# Nanobody substitutions against a DUF732 domain-containing protein

Target, a DUF732 domain-containing protein from Oscillatoriales: MWKPSRIALSLALVLCTATQAKAQDFEEFLQGILTPEEIQVHQQVGSKKAMQLARETCTALNAGDSVTEFATEVAQAIASEGLPQEQLEVRALYSGKIIAVGVAMFCPEHLMQLQELQP

Starting nanobody, numbered sequentially along the chain: EVQLVESGGGLVQAGGSLRLSCAASGSIGRILSEGWYRQAPGKQRVVVASILFTDDTYYSNSVKGRFTISRDNAKNTVYLQMNSLKPEDTAVYYCWLYDRDLELYWGQGTQVTVSS

Predicted structure:
């Protein structure tokens, strides 16, 4: 049995189907914690792709990856997009918030790992 | 700042029940999730149960059907009702609160001991 490559996760913030209620709860919470610059990123990414990243975080952690490993893969994918440095930093902060909210909402058995992401 | 104080732990015989409480104080108006982890002697902390700001709940497989998490927002208190207790449930139980600023707070823990 093969598992999806980390490159595929990095290249595709793919739309995922979720119940409308869970998508609304995720969106409501996320909007309440984003900075104005991160809201602009969220408008470009879209709620469905943000939800997909949140769910993929839990898939990776359930498969045995650490949250640090997954966050690094996401950061590397963002860095490969060729964006200006300021945009890369905002994208990375935005994605970090998606990862943290995703763990809290969808896989709380991994919640304690979130302390490893904080300095 | 948020402070969490657990209470309700103790010694109980197998098959018995306990109710744990976790009272939060301080600047508590921005909660994402709350819950309970436990740590048995010589083991890592593992999740027991959680409750989201939406009231959606999660239970680990080892406690599902026996434990119930609930919240009283007027008292800023989260409860864990533990029924049909087993010696395997013996652990220090820690409550946690994860706020919307993504700050994770823990209580000091309360001991639960289930004798056979």
């Amino acid at each position: 049995m093969w598992k999806p490559s980390r490159i595929a996760l990095s290249l595709a913030l793919v739309l995922c189907t979720a119940t409308q209620a869970k998508a609304q709860d995720f969106e409501e919470f996320l909007q309440g914690i984003l900075t104005p610059e991160e809201i602009q990123v969220h408008q470009q990414v879209g709620s469905k792709k943000a939800m997909q990243l949140a769910r993929e975080t839990c898939t990776a952690l359930n498969a045995g990856d650490s949250v640090t490993e997954f966050a690094t893969e996401v950061a590397q994918a963002i860095a490969s997009e060729g964006l200006p440095q300021e945009q890369l930093e905002v994208r990375a902060l935005y994605s970090g918030k998606i990862i943290a909210v995703g763990v809290a909402m969808f896989c709380p058995e991994h919640l304690m790992q979130l302390q490893e992401l904080q300095p | 700042e948020v402070q969490l104080v657990e209470s309700g732990g103790g010694l109980v015989q197998a098959g018995g029940s306990l109710r744990l409480s976790c009272a939060a104080s301080g600047s508590i108006g921005r909660i994402l999730s709350e819950g309970w982890y436990r740590q048995a002697p010589g083991k890592q902390r593992v999740v027991v149960a959680s409750i989201l700001f939406t009231d959606d709940t999660y239970y680990s497989n080892s406690v599902k059907g026996r434990f119930t998490i609930s919240r009283d927002n007027a008292k800023n208190t989260v409860y864990l009702q533990m029924n049909s207790l087993k010696p395997e449930d013996t652990a220090v139980y820690y409550c946690w609160l994860y706020d919307r600023d993504l700050e994770l707070y823990w209580g000091q823990g309360t001991q639960v001991t289930v004798s056979s």

All structures and binding effects here are model predictions, and experiments might show something different.

## L52M

Against the target, the L52M variant was predicted to perform worse than the starting design. Leu52 in CDR2 rested against the target's Met105, as did its replacement, while the binder's Leu102 lost a backbone hydrogen bond to the target's Gln118. Methionine's more flexible side chain may have cost more to hold in place without offering a new contact.

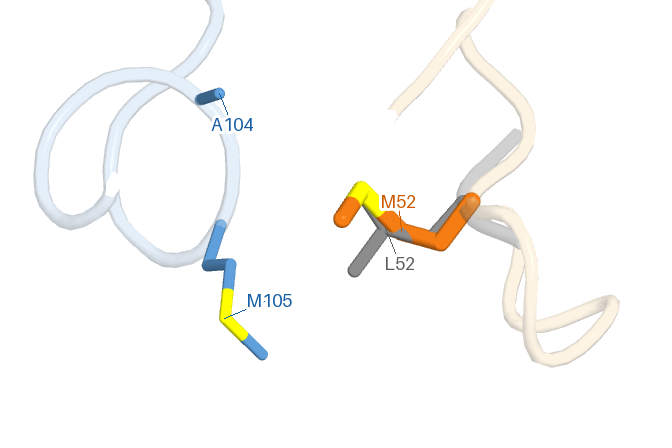
L52M beside target Ala104 and Met105, with the old side chain in gray, the new one in orange and target residues in blue. Dashes in these pictures mark polar contacts in a single prediction; a bond that most other predictions lack is treated as absent in the text.

## Y98L

The complex bearing Y98L was predicted to be looser than that of the incumbent, still the starting design. Tyr98 in CDR3 lay against the target's Ala104, Leu111 and Leu114, which leucine only grazed. Despite some new contacts elsewhere, the shorter side chain probably left this hydrophobic patch underfilled.

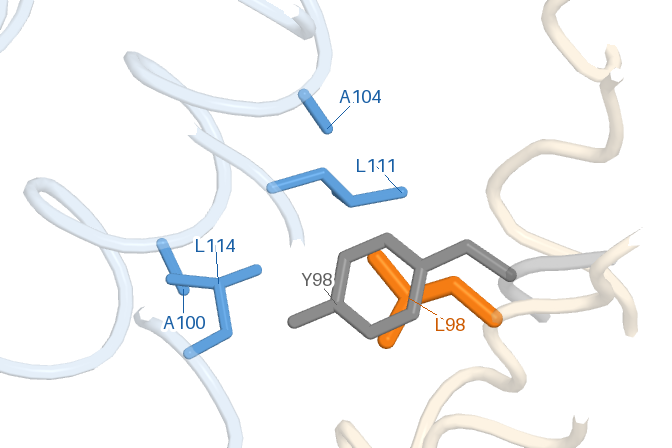
Y98L with target Ala100, Ala104, Leu111 and Leu114.

## T54Y

With T54Y, predicted binding deteriorated relative to the incumbent. Thr54 in CDR2 touched the target's Asp25, and tyrosine reached Met105 as well. The binder's Asp56 gained a salt bridge to target Lys22, but framework Tyr37 lost its hydrogen bond to the target's Met112 backbone. A neutral ring may have offered little beside an acidic residue.

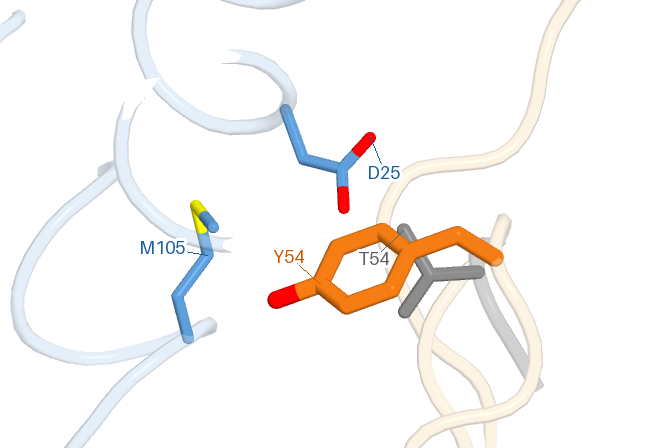
T54Y with target Asp25 and Met105.

## T54R

The T54R variant was predicted to outperform the incumbent, and it took its place. Arginine kept threonine's contact with the target's Asp25 and added a salt bridge to Glu28. A long, positive side chain plausibly suited this acidic stretch of helix better than threonine or tyrosine, especially with the binder's own Asp56 sitting close to Asp25.

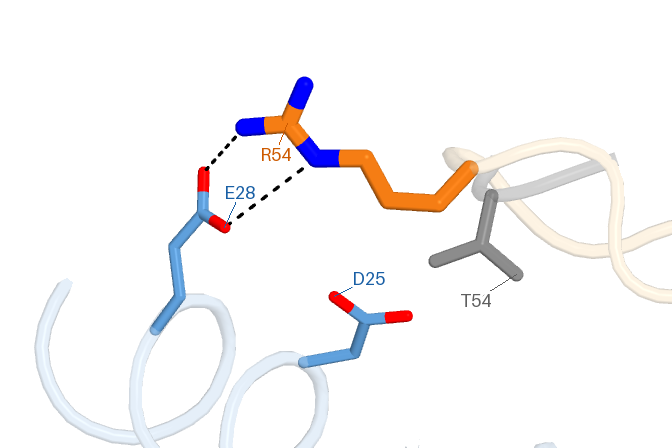
T54R with target Asp25 and Glu28.

## Y98L on the T54R background

Adding Y98L gave a complex that was likely looser than the incumbent's. Tyr98 had been nestled against the target's Ala104 and Leu114, whereas leucine made only glancing contact with them and with Leu111. The binder's Leu32 also came away from target Met105. Leucine again seemed too short for the site.

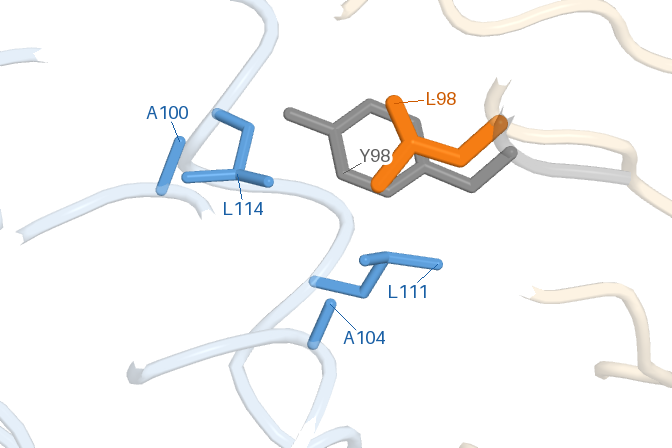
Y98L near target Ala100, Ala104, Leu111 and Leu114.

## F53Y on the T54R background

For F53Y, modelled binding fell relative to the incumbent. Phe53 in CDR2 leaned on the target's Asp25 and Phe29. Tyrosine kept the Phe29 contact and hydrogen-bonded to the Asp25 backbone. Such a bond may only replace one the hydroxyl would make with water, but the contacts did not clearly explain the decline.

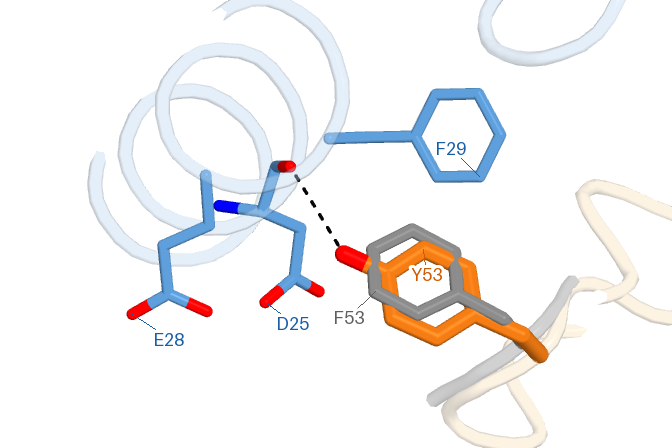
F53Y with target Asp25, Glu28 and Phe29.

## S50G

The S50G variant was predicted to perform far worse than the incumbent. Ser50 in CDR2 had sat against the target's Pro108. With glycine, the complex could not be modelled reliably, so there were no new contacts to interpret. Removing the side chain may have left a gap or loosened the binder's strand.

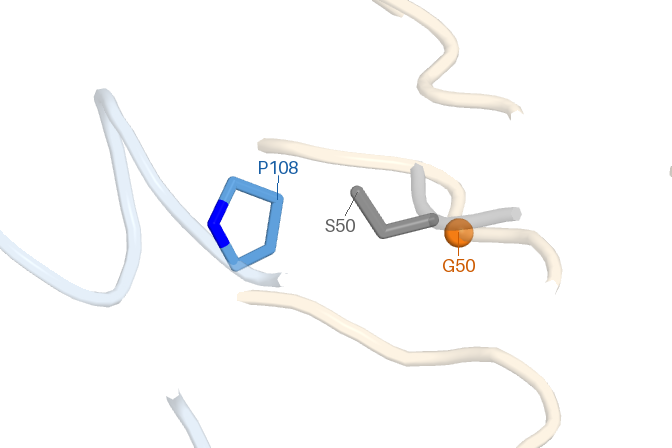
S50G with target Pro108.

## E103I

The complex bearing E103I was predicted to be tighter, making T54R+E103I the incumbent. Glu103 in CDR3 had no consistent contact with the target, and isoleucine merely brushed target Gln118. However, the binder's Leu104 gained a backbone hydrogen bond to Gln118, and its Arg30 met target Phe29. The benefit may have been indirect, with a beta-branched residue steadying the loop.

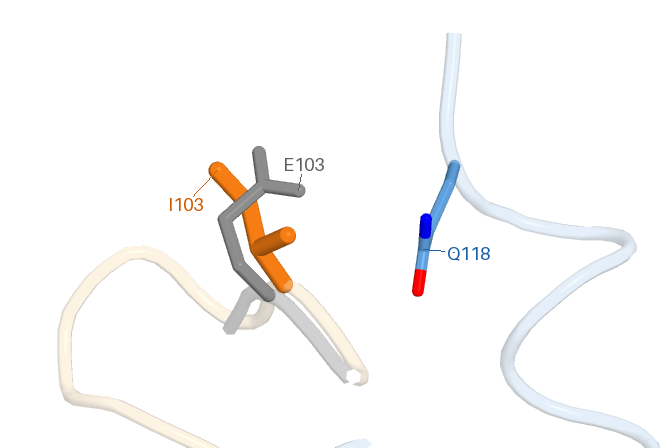
E103I with target Gln118.

## L102E

L102E sharply reduced predicted binding relative to the incumbent. Leu102 in CDR3 contacted the target's Ile33 and Lys97. Glutamate kept only Lys97 and formed no salt bridge with it. The site apparently called for a nonpolar side chain that could cover Ile33, even with a positive charge nearby.

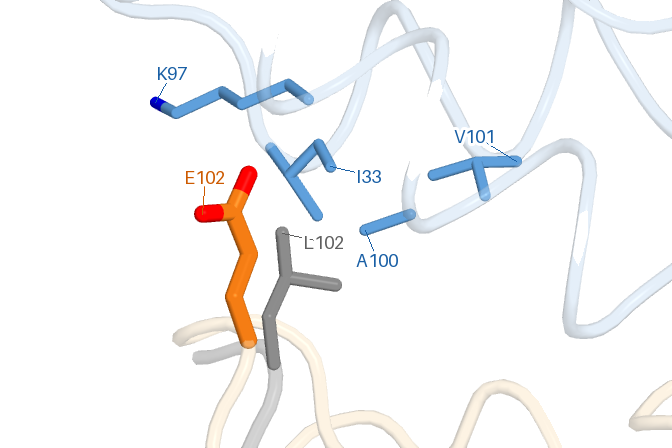
L102E with target Ile33, Lys97, Ala100 and Val101.

## Y58W

The Y58W variant was predicted to perform on par with the incumbent and was not kept. Tyr58 in CDR2 lay against the target's Pro108, and tryptophan extended that contact to Glu109. Meanwhile, the binder's Tyr37 lost its hydrogen bonds to the backbone of target Pro108, Glu109 and Leu111. Either ring seemed able to cover the proline, with gains and losses perhaps cancelling.

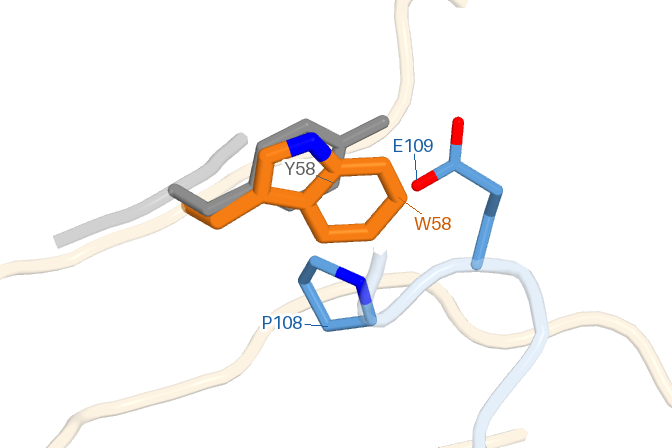
Y58W with target Pro108 and Glu109.

## L104Q

The complex bearing L104Q was likely much looser than the incumbent's. Leu104 in CDR3 touched the target's Leu111 and Gln115 and made a backbone hydrogen bond to Gln118. Glutamine kept the Leu111 and Gln115 contacts but traded that bond for one to the Leu111 backbone. A polar amide was probably a poor substitute for leucine against a hydrophobic side chain.

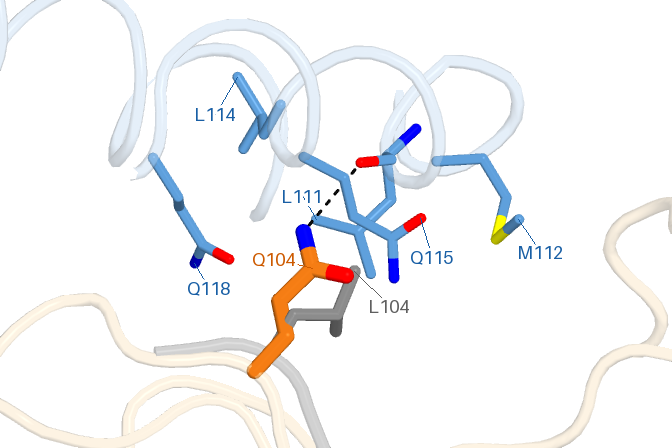
L104Q with target Leu111, Met112, Leu114, Gln115 and Gln118.

## Y58K

With Y58K, computed binding dropped steeply relative to the incumbent. Lysine retained tyrosine's contact with the target's Pro108, and added a salt bridge to Glu109 and a hydrogen bond to the Phe106 backbone. The binder's Tyr37, though, lost its contact with target Leu111 and its bond to the Met112 backbone. Since tryptophan was tolerated, a flat ring over the proline probably mattered more than a charge pair.

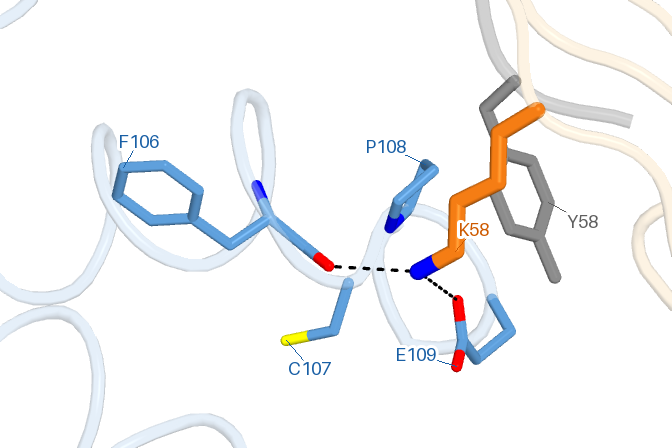
Y58K with target Phe106, Cys107, Pro108 and Glu109.

## Y98F

The Y98F variant was predicted to do worse than the incumbent. Phenylalanine kept tyrosine's contacts with the target's Ala104 and Leu114 and added Ala100 and Leu111. The backbone hydrogen bond to target Gln118 shifted from the binder's Leu104 to Leu102. An aromatic ring alone was apparently not enough, although the hydroxyl had no evident hydrogen-bond partner on the target to explain its value.

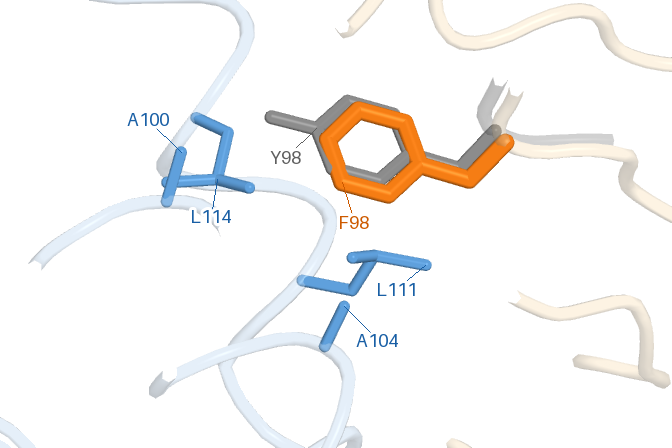
Y98F with target Ala100, Ala104, Leu111 and Leu114.

## Y98L on the T54R+E103I background

In this background, the Y98L complex was also expected to be looser than the incumbent's. Tyrosine's packing against the target's Ala104 and Leu114 gave way to faint contact, and the binder's Leu32 again lost target Met105. Together with the phenylalanine result, this suggested that the site favored both tyrosine's ring and its hydroxyl.

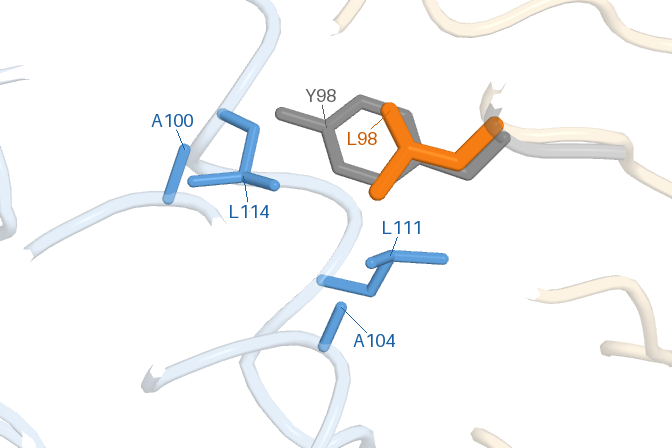
Y98L beside target Ala100, Ala104, Leu111 and Leu114.

## R100E

R100E improved predicted binding, and T54R+E103I+R100E became the incumbent. Arg100 in CDR3 had hydrogen-bonded to the backbone of the target's Gly32, whereas glutamate only skimmed Phe29 and Ile33. The contacts did not account for the gain. An effect on the loop's shape or charge balance was possible, but speculative.

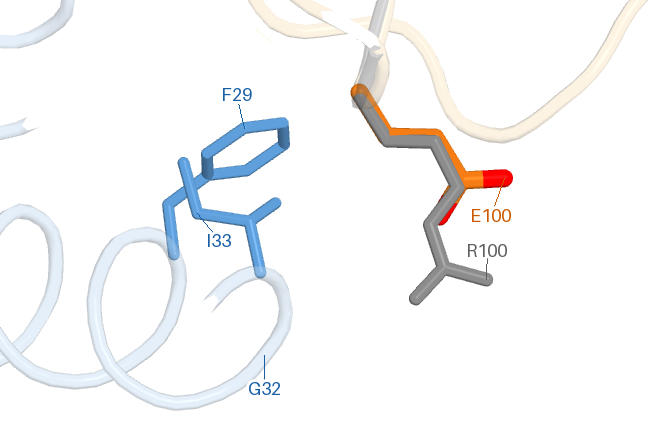
R100E with target Phe29, Gly32 and Ile33.

## L104Y

The L104Y variant was predicted to fare far worse than the incumbent. Tyrosine preserved leucine's contacts with the target's Leu111, Gln115 and Gln118, but the binder's Tyr37 lost its hydrogen bonds to the backbone of target Pro108, Glu109 and Leu111. Y58W had lost those bonds without a net penalty, so they may not be the whole explanation. Considering glutamine too, the position seemed to need a side chain both compact and nonpolar.

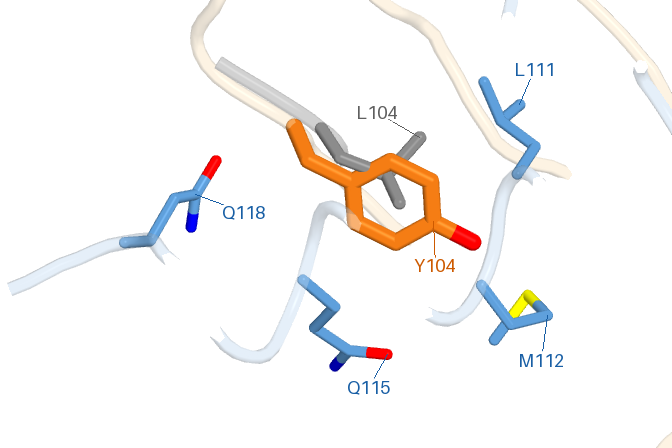
L104Y with target Leu111, Met112, Gln115 and Gln118.

## L52F

The complex bearing L52F was predicted to be much looser than the incumbent's. Leucine touched only the target's Met105, while phenylalanine also reached Val101 and Ala104. In exchange, the binder's Leu32 lost target Met105, and its Arg54 lost target Asp25. The ring may have crowded a patch that Leu32 already covered. As with methionine, another hydrophobic residue did not seem to reproduce leucine's fit.

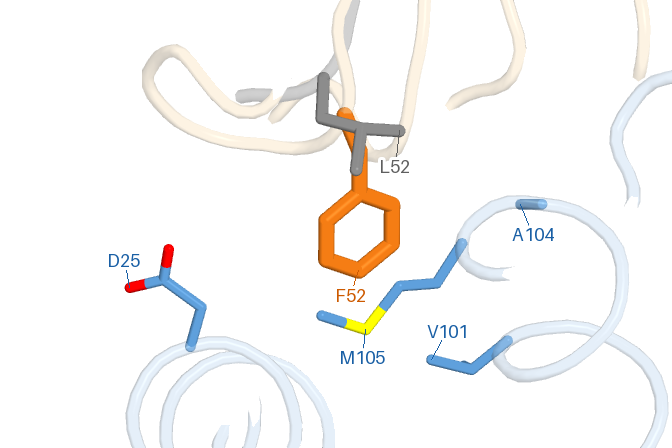
L52F with target Asp25, Val101, Ala104 and Met105.

## L32M

With L32M, predicted binding weakened relative to the incumbent. Leu32 in CDR1 sat among the target's Phe29, Val101, Ala104 and Met105, and methionine reached the same residues. Elsewhere, the binder's Tyr37 and Trp106 lost hydrogen bonds to target Met112 and Gln115, respectively. The branched, less flexible leucine may have seated the binder more precisely.

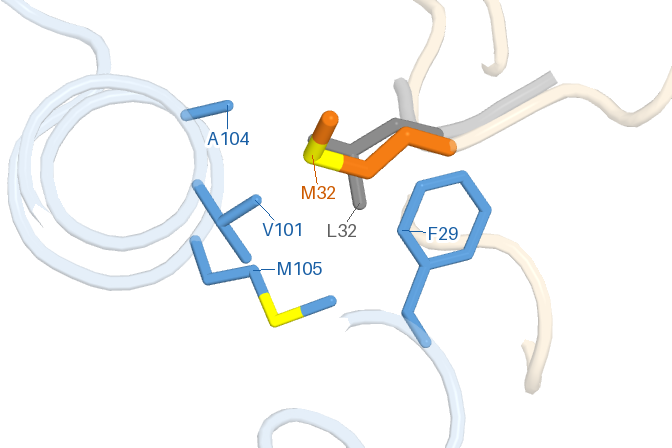
L32M with target Phe29, Val101, Ala104 and Met105.

## F53Y on the T54R+E103I+R100E background

Here the F53Y variant was predicted to perform about as well as the incumbent, and it was not carried forward. Phenylalanine had contacted the target's Asp25 and Phe29. Tyrosine kept Phe29 and hydrogen-bonded to both the Asp25 backbone and Glu28. The Glu28 bond, absent from the earlier F53Y variant, may have offset the hydroxyl's cost, but neither background showed a benefit.

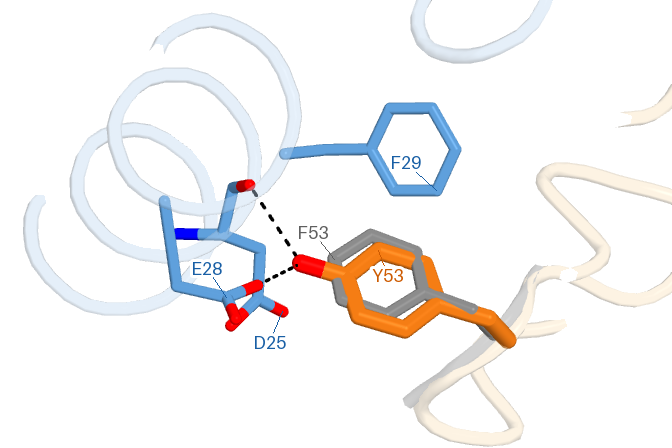
F53Y beside target Asp25, Glu28 and Phe29.

## The final design

The best design overall was T54R+E103I+R100E, which was predicted to bind far better than the starting nanobody and had a confidently modelled interface.

Final sequence: EVQLVESGGGLVQAGGSLRLSCAASGSIGRILSEGWYRQAPGKQRVVVASILFRDDTYYSNSVKGRFTISRDNAKNTVYLQMNSLKPEDTAVYYCWLYDEDLILYWGQGTQVTVSS

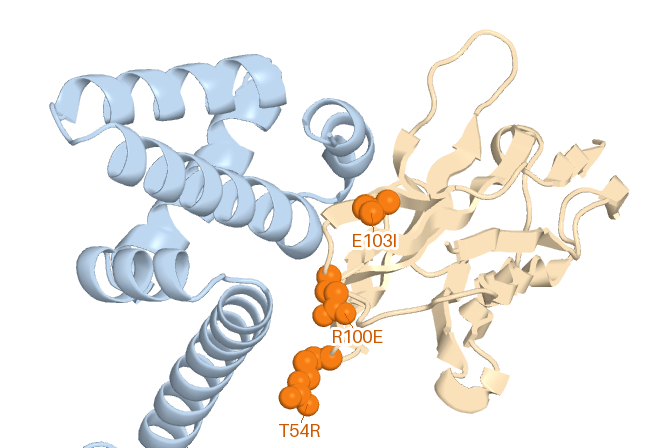
The whole final complex, with the target in pale blue, the binder in pale orange and the side chains that differ from the start as orange spheres.

## What this target wants from a binder

The predictions favored closely fitted side chains over the target's hydrophobic helical surface. On the binder, that meant Leu32 against Phe29, Val101, Ala104 and Met105, Leu52 against Met105, Leu102 against Ile33 and Lys97, and Leu104 against Leu111 and Gln115. They also favored tyrosine at binder position 98, over target Ala104 and Leu114, and an aromatic ring at position 58, over target Pro108. Phenylalanine sufficed at position 53, against target Phe29.

The binder's framework carried part of the interface too, although Tyr37, Arg45, Val47 and Trp106 were never substituted. Tyr37 hydrogen-bonded to the target backbone between Pro108 and Met112, Val47 met Pro108 and Glu109, and Arg45 and Trp106 lay against Met112.

Among the substitutions, the predictions favored arginine at binder position 54, facing the target's acidic Asp25 and Glu28. They also favored Ile103 and Glu100 in CDR3, where direct contact was slight and the reasons were less clear.

They disfavored glycine at binder position 50, lysine at 58, charged or polar replacements for Leu102 and Leu104, bulky rings at 52 and 104, methionine at 32 and 52, and leucine or phenylalanine at 98. Extra contacts or a new salt bridge did not reliably improve predicted binding, so each substitution was best judged by what it did to the whole interface.